Nanobody mutations against a Legionella anti-sigma-B factor antagonist

Target, a putative anti-sigma-B factor antagonist (anti-anti-sigma-B factor) from Legionella: MTDFVFEPAERMTFATVDADRKRLSSFYRSAAQQGSITINLEKVQHCDSAGLALLIEAKRLARQFNRTCKITGMSRQLAALAEFCRVSNLLAND

Starting nanobody, numbered sequentially like the target: QVQLVESGGGLVQAGGSLRLSCAASGRTFSIKFMGWFRQAQGKEREFVATIDWKDGSRYYTNSVKGRFTISRDDATNTVYLQMNSLKPEDTAIYYCAALLSGDDYNVFDPNDYNYWGQGTQVTVSS

Folding the sequences together gives this model.
Amino acid sequence: MTDFVFEPAERMTFATVDADRKRLSSFYRSAAQQGSITINLEKVQHCDSAGLALLIEAKRLARQFNRTCKITGMSRQLAALAEFCRVSNLLAND
Amino acid sequence: QVQLVESGGGLVQAGGSLRLSCAASGRTFSIKFMGWFRQAQGKEREFVATIDWKDGSRYYTNSVKGRFTISRDDATNTVYLQMNSLKPEDTAIYYCAALLSGDDYNVFDPNDYNYWGQGTQVTVSS
């Protein structure tokens, strides 16, 4: 079982997240891939509610396929946005 | 019609560093991802790292996280793999690969990559 790291670029916004959603979905649907993904947010400088939705979707897909998704490197600003939108518990790691 | 030319492989002691380069030519405007796979003797080709050609998002296998860094140069259509803290288990042939198109692809799956280089040997001695 191989684990992977996804390291998004500087922007996770309405303009950018559709492609990321498709890639995560394809990964989890692939029968050839049985590993988990860690999403490392260290490079992310701009995130809006669409970016948060992507992270929530990643967690949901992982659960749907009996796998794990860990989120690391969340900035203070991003954590504050998640708290403001009342989704911090949905992004928590086990 | 994309051609990939790798360079930078060689023999290095454990703990050492190497930098691999891969230059793309031809119809490069369709490239979505460029990255690296490796194949150790007696094993299947495995994913190492890839970079999204448009937004620069990076993907790694967990075993190289923190040691390897993938990067690119738009001006020369070149992808680089900086390999630090090399271990004997990193010994393999490293292949550059490009994923050009498709609606349903897995960036970790070698079968979804359309073009491949000839490979460059990396040997890490203890």

All structures and binding effects were computed, not measured.

Design 1. With M34L, Y105H and D109S adopted, the target was predicted to be held more tightly. In CDR3, Y105 had rested against target R23, whereas H105 only grazed R23 and S26. Binder residues 34 and 109 made little or no contact in either form. New packing of binder T61 against target F4, and of binder D103 against A19 and K22, may have explained the gain. This became the parent sequence.

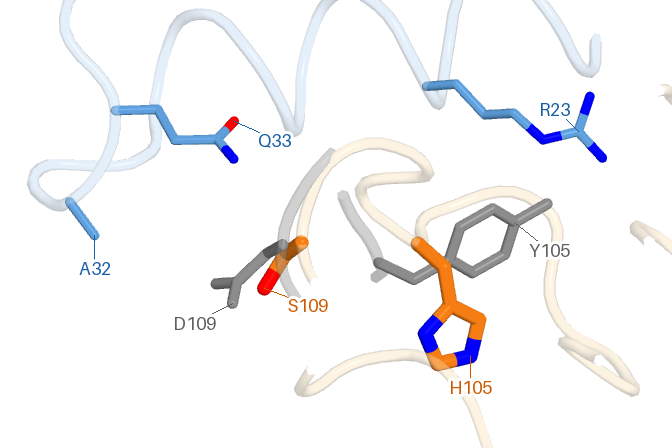
Y105H and D109S near target R23, A32 and Q33, with old side chains gray, new ones orange and target residues blue. Dashes in these pictures mark polar contacts in a single prediction; the text counts only contacts that most of the models share.

Design 2. Grafting D55N and H105F onto the parent sequence improved its predicted grip. In CDR2, D55 had placed a negative charge beside target D20. Neutral N55 hydrogen-bonded to D20 and the T16 backbone, plausibly turning repulsion into attraction. F105 restored aromatic packing against target R23, although binder D52 lost its salt bridge to that residue. Both mutations were carried forward.

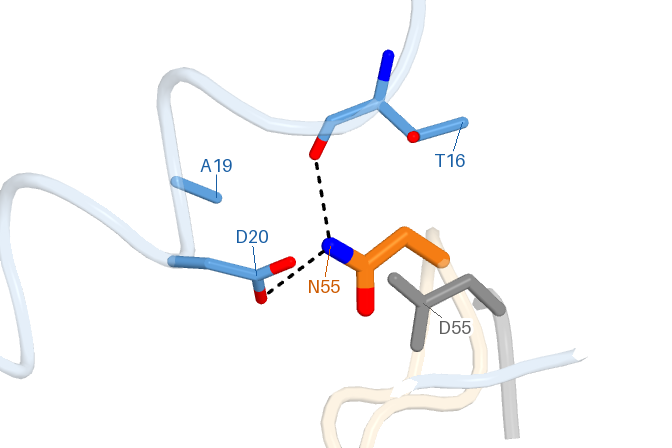
D55N with target T16, A19 and D20.

Design 3. S57V, Y59D and F105L, when placed in the parent sequence, shifted predicted binding very unfavorably. S57 had hydrogen-bonded to target D20, Y59 had lain against F6 and R23, and F105 against R23. The new complex could not be modelled reliably, so its contacts were unknown. Removing a hydroxyl and two rings while adding an acid near target D20 could all have hurt. The mutations were dropped.

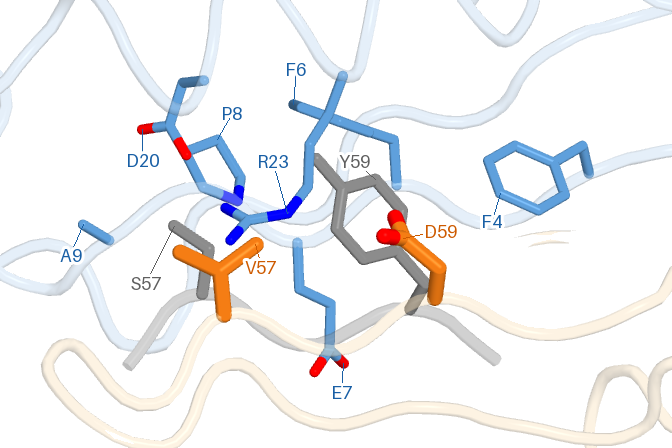
S57V and Y59D with target F4, F6, E7, P8, A9, D20 and R23.

Design 4. The N106T and F108Q variant was compared with the parent sequence, and its predicted binding was much worse. In CDR3, F108 had covered a hydrophobic patch of target F4, F27 and I37, while polar Q108 only skimmed the two phenylalanines. T106 gained packing against target S26, which probably could not make up for leaving that patch bare. The parent sequence was kept.

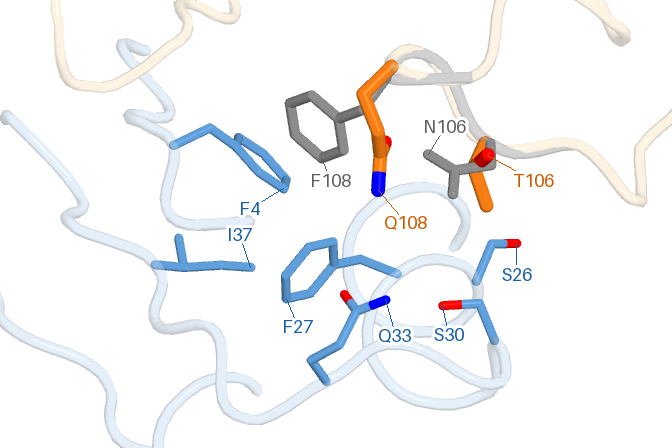
F108Q and N106T with target F4, S26, F27, S30, Q33 and I37.

Design 5. Carrying F33A, D103G and F105Y, the binder was predicted to bind better than the parent sequence. A33 in CDR1 and G103 in CDR3 largely gave up their predecessors' contacts with target R23, while Y105 kept a ring against it. Binder D52 regained its salt bridge to R23, and binder Y59 gained a hydrogen bond to target D20. The smaller side chains may have let CDR2 settle more closely. All three mutations entered the parent sequence.

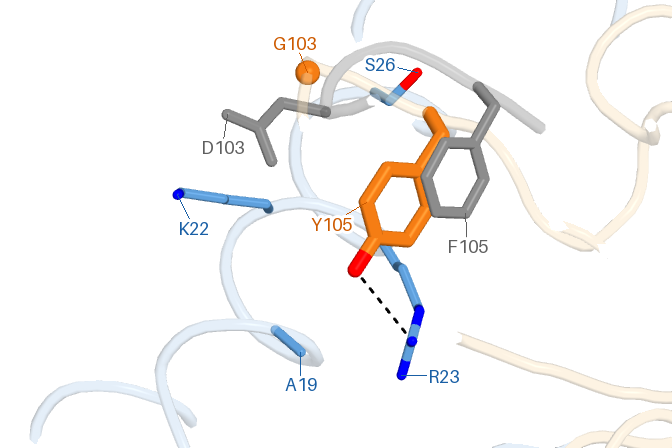
F105Y and D103G with target A19, K22, R23 and S26.

Design 6. When the binder took on K32L, N55D and S109D, the result was a predicted loss of binding. D55 gave up the hydrogen bonds of N55 to target T16 and D20 and brought back the like-charge pairing, the likeliest cause. L32 in CDR1 gained a backbone hydrogen bond to target R23, and residue 109 still only brushed target Q33. The design was set aside.

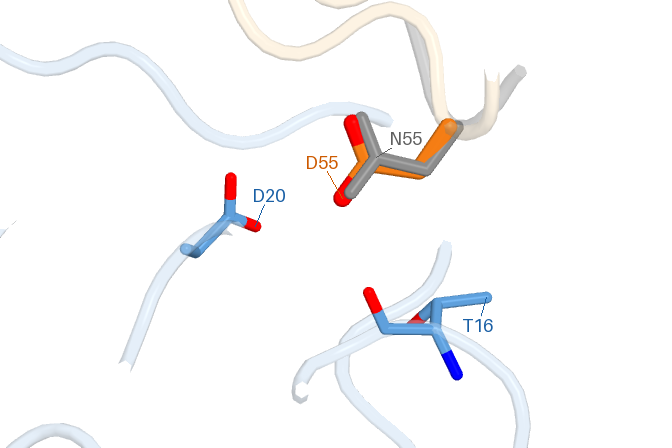
N55D with target T16 and D20.

Design 7. With N55G, R58K and Y105F adopted, the target was expected to be held far more weakly. G55 had no side chain to bond with target T16 or D20, and binder Y59 also lost its bond to D20. K58 preserved the backbone pairing with target E7, while F105 traded packing against R23 for a backbone hydrogen bond to S26. Merely avoiding a charge at position 55 appeared insufficient. The parent sequence stood.

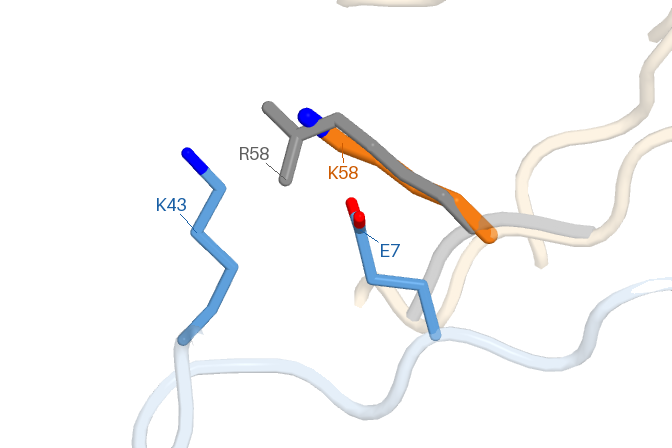
R58K with target E7 and K43.

Design 8. Grafting G56T, S57F and Y59W onto the parent sequence greatly loosened its predicted grip. These CDR2 residues made new contacts: T56 paired with the target A9 backbone, F57 lay against F6 and R23, and W59 against F6 and F27. However, the binder shifted, and the hydrogen bonds from its positions 55, 57 and 59 to target D20 all disappeared. The combined bulk probably displaced the loop. None was retained.

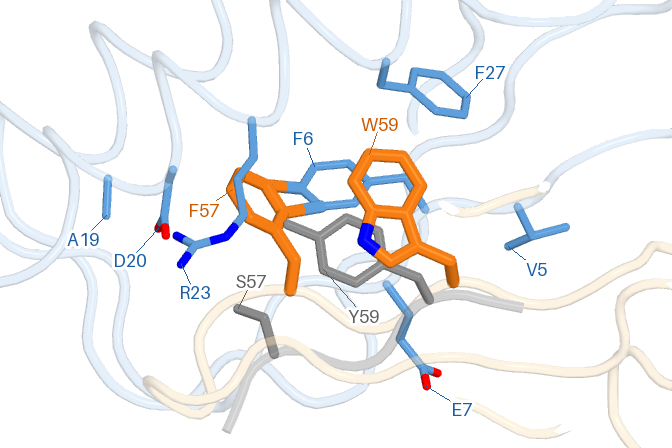
S57F and Y59W with target V5, F6, E7, A19, D20, R23 and F27.

Design 9. A33F, N55E and N106E, when placed in the parent sequence, made predicted binding far less favorable. Longer, acidic E55 lost the hydrogen bonds to target T16 and D20. E106 still touched target Q33 but no longer hydrogen-bonded to it. F33 returned to target R23 as binder D52 lost its packing there, hinting that the two competed for space. The mutations were discarded.

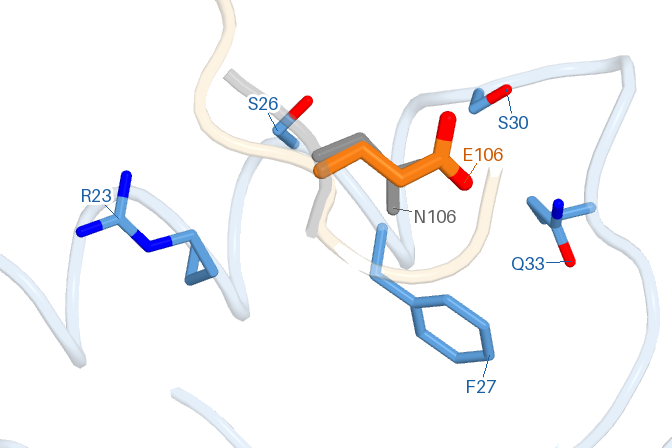
N106E with target R23, S26, F27, S30 and Q33.

Design 10. The S57D, N106H and F108L variant was judged worse than the parent sequence in predicted binding. D57 made more contacts than serine, including a hydrogen bond to the target A9 backbone, but set a negative charge beside D20. H106 bonded to target S26 instead of Q33. L108 reached target F4 and F27 but not I37, and framework F47 and T61 lost their packing against F4. Repulsion and thinner hydrophobic coverage may both have contributed. The parent sequence remained.

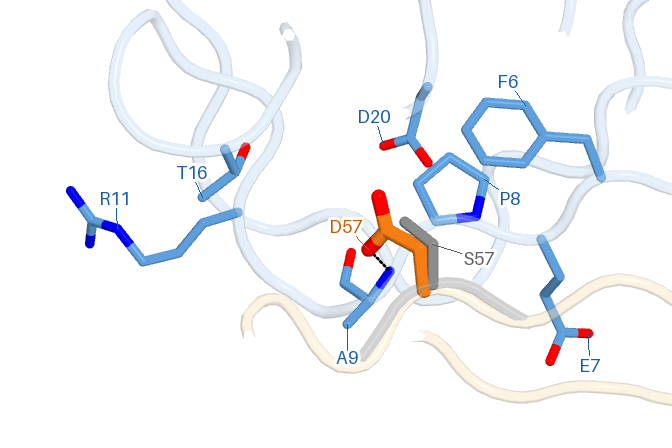
S57D with target F6, E7, P8, A9, R11, T16 and D20.

Design 11. Carrying Y59Q and S109D, the binder was predicted to bind far worse than the parent sequence. Q59 kept contact with target F6 but lost the tyrosine's packing against R23 and its hydrogen bond to D20. Binder N106 and F108 also lost their bonds to target Q33. Because residue 109 stayed peripheral, the missing ring at 59 was the more likely cause. Neither mutation was kept.

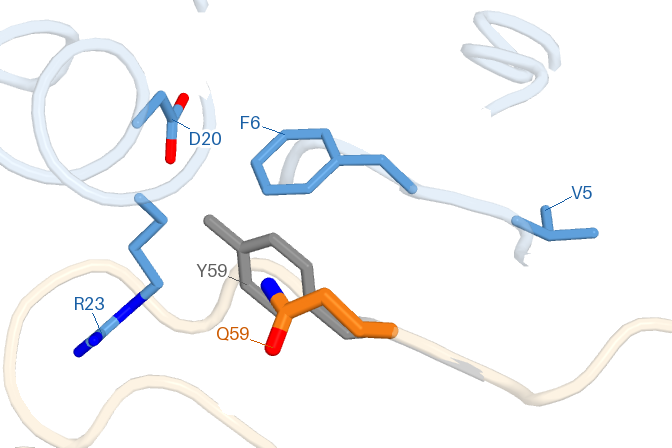
Y59Q with target V5, F6, D20 and R23.

Design 12. When the binder took on Y59W, Y105F and V107L, predicted binding was essentially unchanged. W59 lost the hydrogen bond to target D20 but spanned F6, R23 and L24. F105 and L107 maintained packing against target R23. Tryptophan could thus be accommodated at 59, suggesting that its bulky neighbors had contributed to the loss in design 8. The parent sequence was retained.

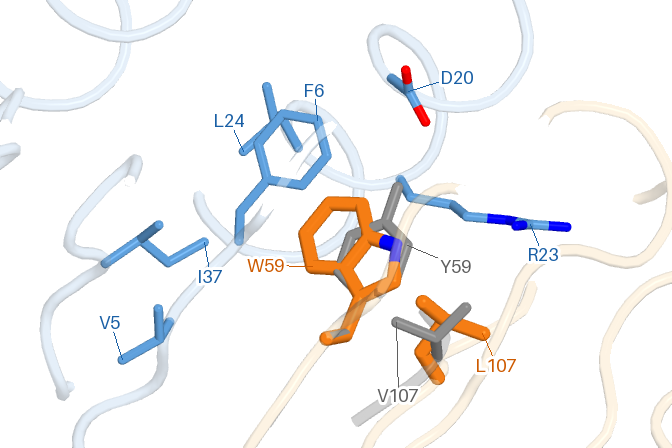
Y59W and V107L with target V5, F6, D20, R23, L24 and I37.

Design 13. With D52E, S57G and F108W adopted, the modelled hold on the target was much weaker. E52 preserved the salt bridge to target R23, but G57 could not hydrogen-bond to D20, and binder Y59 lost its bond there too. W108, despite its size, contacted target F4 and F27 without I37, suggesting that shape mattered more than bulk. These mutations were not carried forward.

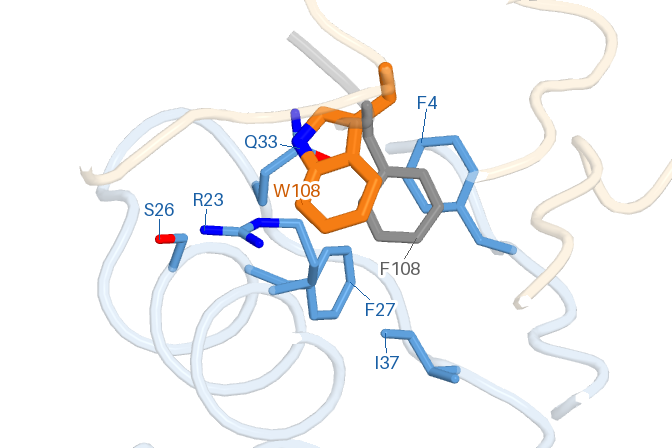
F108W with target F4, R23, S26, F27, Q33 and I37.

Design 14. Grafting D52N and V107T onto the parent sequence sharply loosened its predicted grip. Both mutations weakened contact with target R23: neutral N52 lost the salt bridge and packing, and polar T107 scarcely met the side chain that valine had leaned against. Unlike the acid at 55, D52 had a positive partner, which probably outweighed its closeness to target D20. The parent sequence stayed in place.

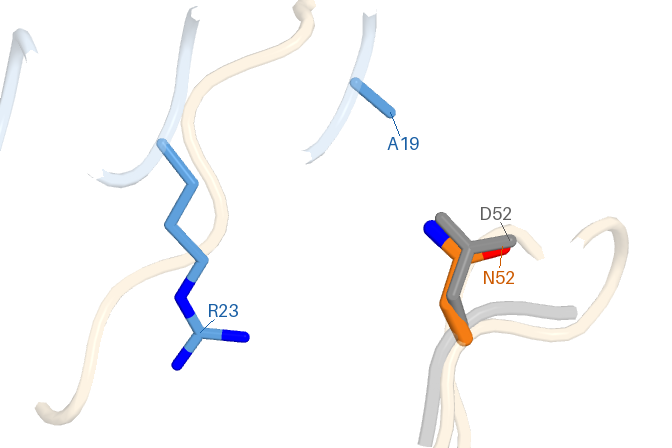
D52N with target A19 and R23.

Design 15. R58K, N106Q and S109D, when placed in the parent sequence, left predicted binding about where it was. K58 kept the backbone pairing with target E7, Q106 exchanged a hydrogen bond to Q33 for packing against S26 and F27, and D109 made no lasting contact. This tolerance suggested that R58K and S109D had not driven the earlier losses. The parent sequence was not replaced.

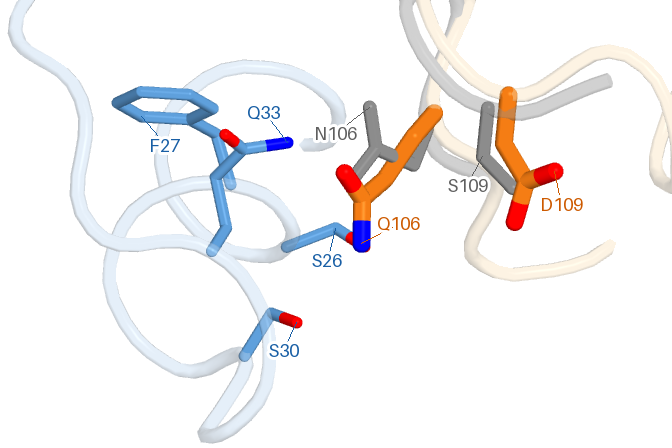
N106Q and S109D with target S26, F27, S30 and Q33.

Design 16. The R58S, Y59F and F108L variant was compared with the parent sequence, and its computed binding was worse. S58 maintained the backbone pairing with target E7. F59 lay against target F6, L24 and I37 but lost R23 and, lacking a hydroxyl, the bond to D20. L108 again missed target I37. Either of the last two changes could have explained the loss, and the design was dropped.

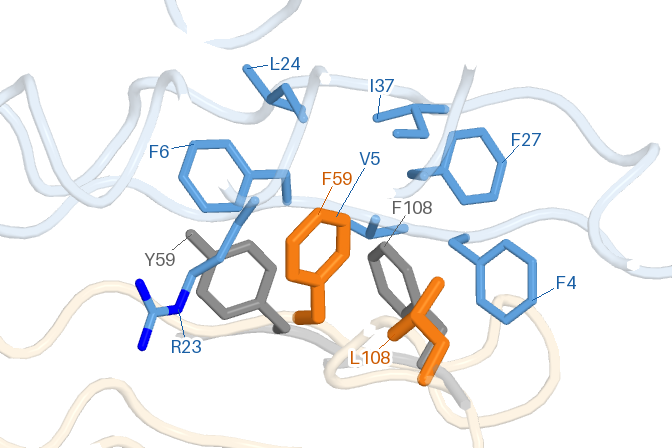
Y59F and F108L with target F4, V5, F6, R23, L24, F27 and I37.

Design 5 was the best overall, with a confidently modelled interface and far better predicted binding than the start. It carried F33A, M34L, D55N, D103G and D109S, with position 105 back at tyrosine.

Final sequence: QVQLVESGGGLVQAGGSLRLSCAASGRTFSIKALGWFRQAQGKEREFVATIDWKNGSRYYTNSVKGRFTISRDDATNTVYLQMNSLKPEDTAIYYCAALLSGGDYNVFSPNDYNYWGQGTQVTVSS

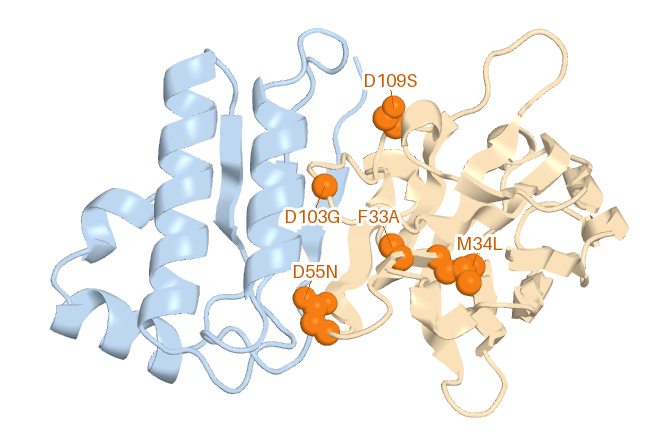
The whole final complex, with the target pale blue, the binder pale orange and side chains differing from the start as orange spheres.

Since mutations were always combined, the preferences at single positions were inferences. The predictions favored a binder that paired its backbone with target D3, V5 and E7, here through N62, Y60 and R58, and covered the hydrophobic patch of target F4, F27 and I37. Phenylalanine at binder 108 suited that patch, with framework F47 and T61 also meeting F4. Every design with glutamine, leucine or tryptophan at 108 fared worse.

On the helix, target D20 was best met by neutral hydrogen-bond donors, binder N55 and S57. Target R23 was best met by a salt bridge from binder D52, with packing from Y105 and a hydrophobic residue at 107. Binder 59 linked strand and helix and favored a large aromatic side chain, tyrosine or possibly tryptophan. Small residues at 33 and 103 accompanied improvement, while 58, 106 and 109 tolerated some change.

The predictions argued against acids or glycine at binder 55 and 57, crowding CDR2 with several bulky residues, neutralizing D52, and removing the rings at 59 or 108.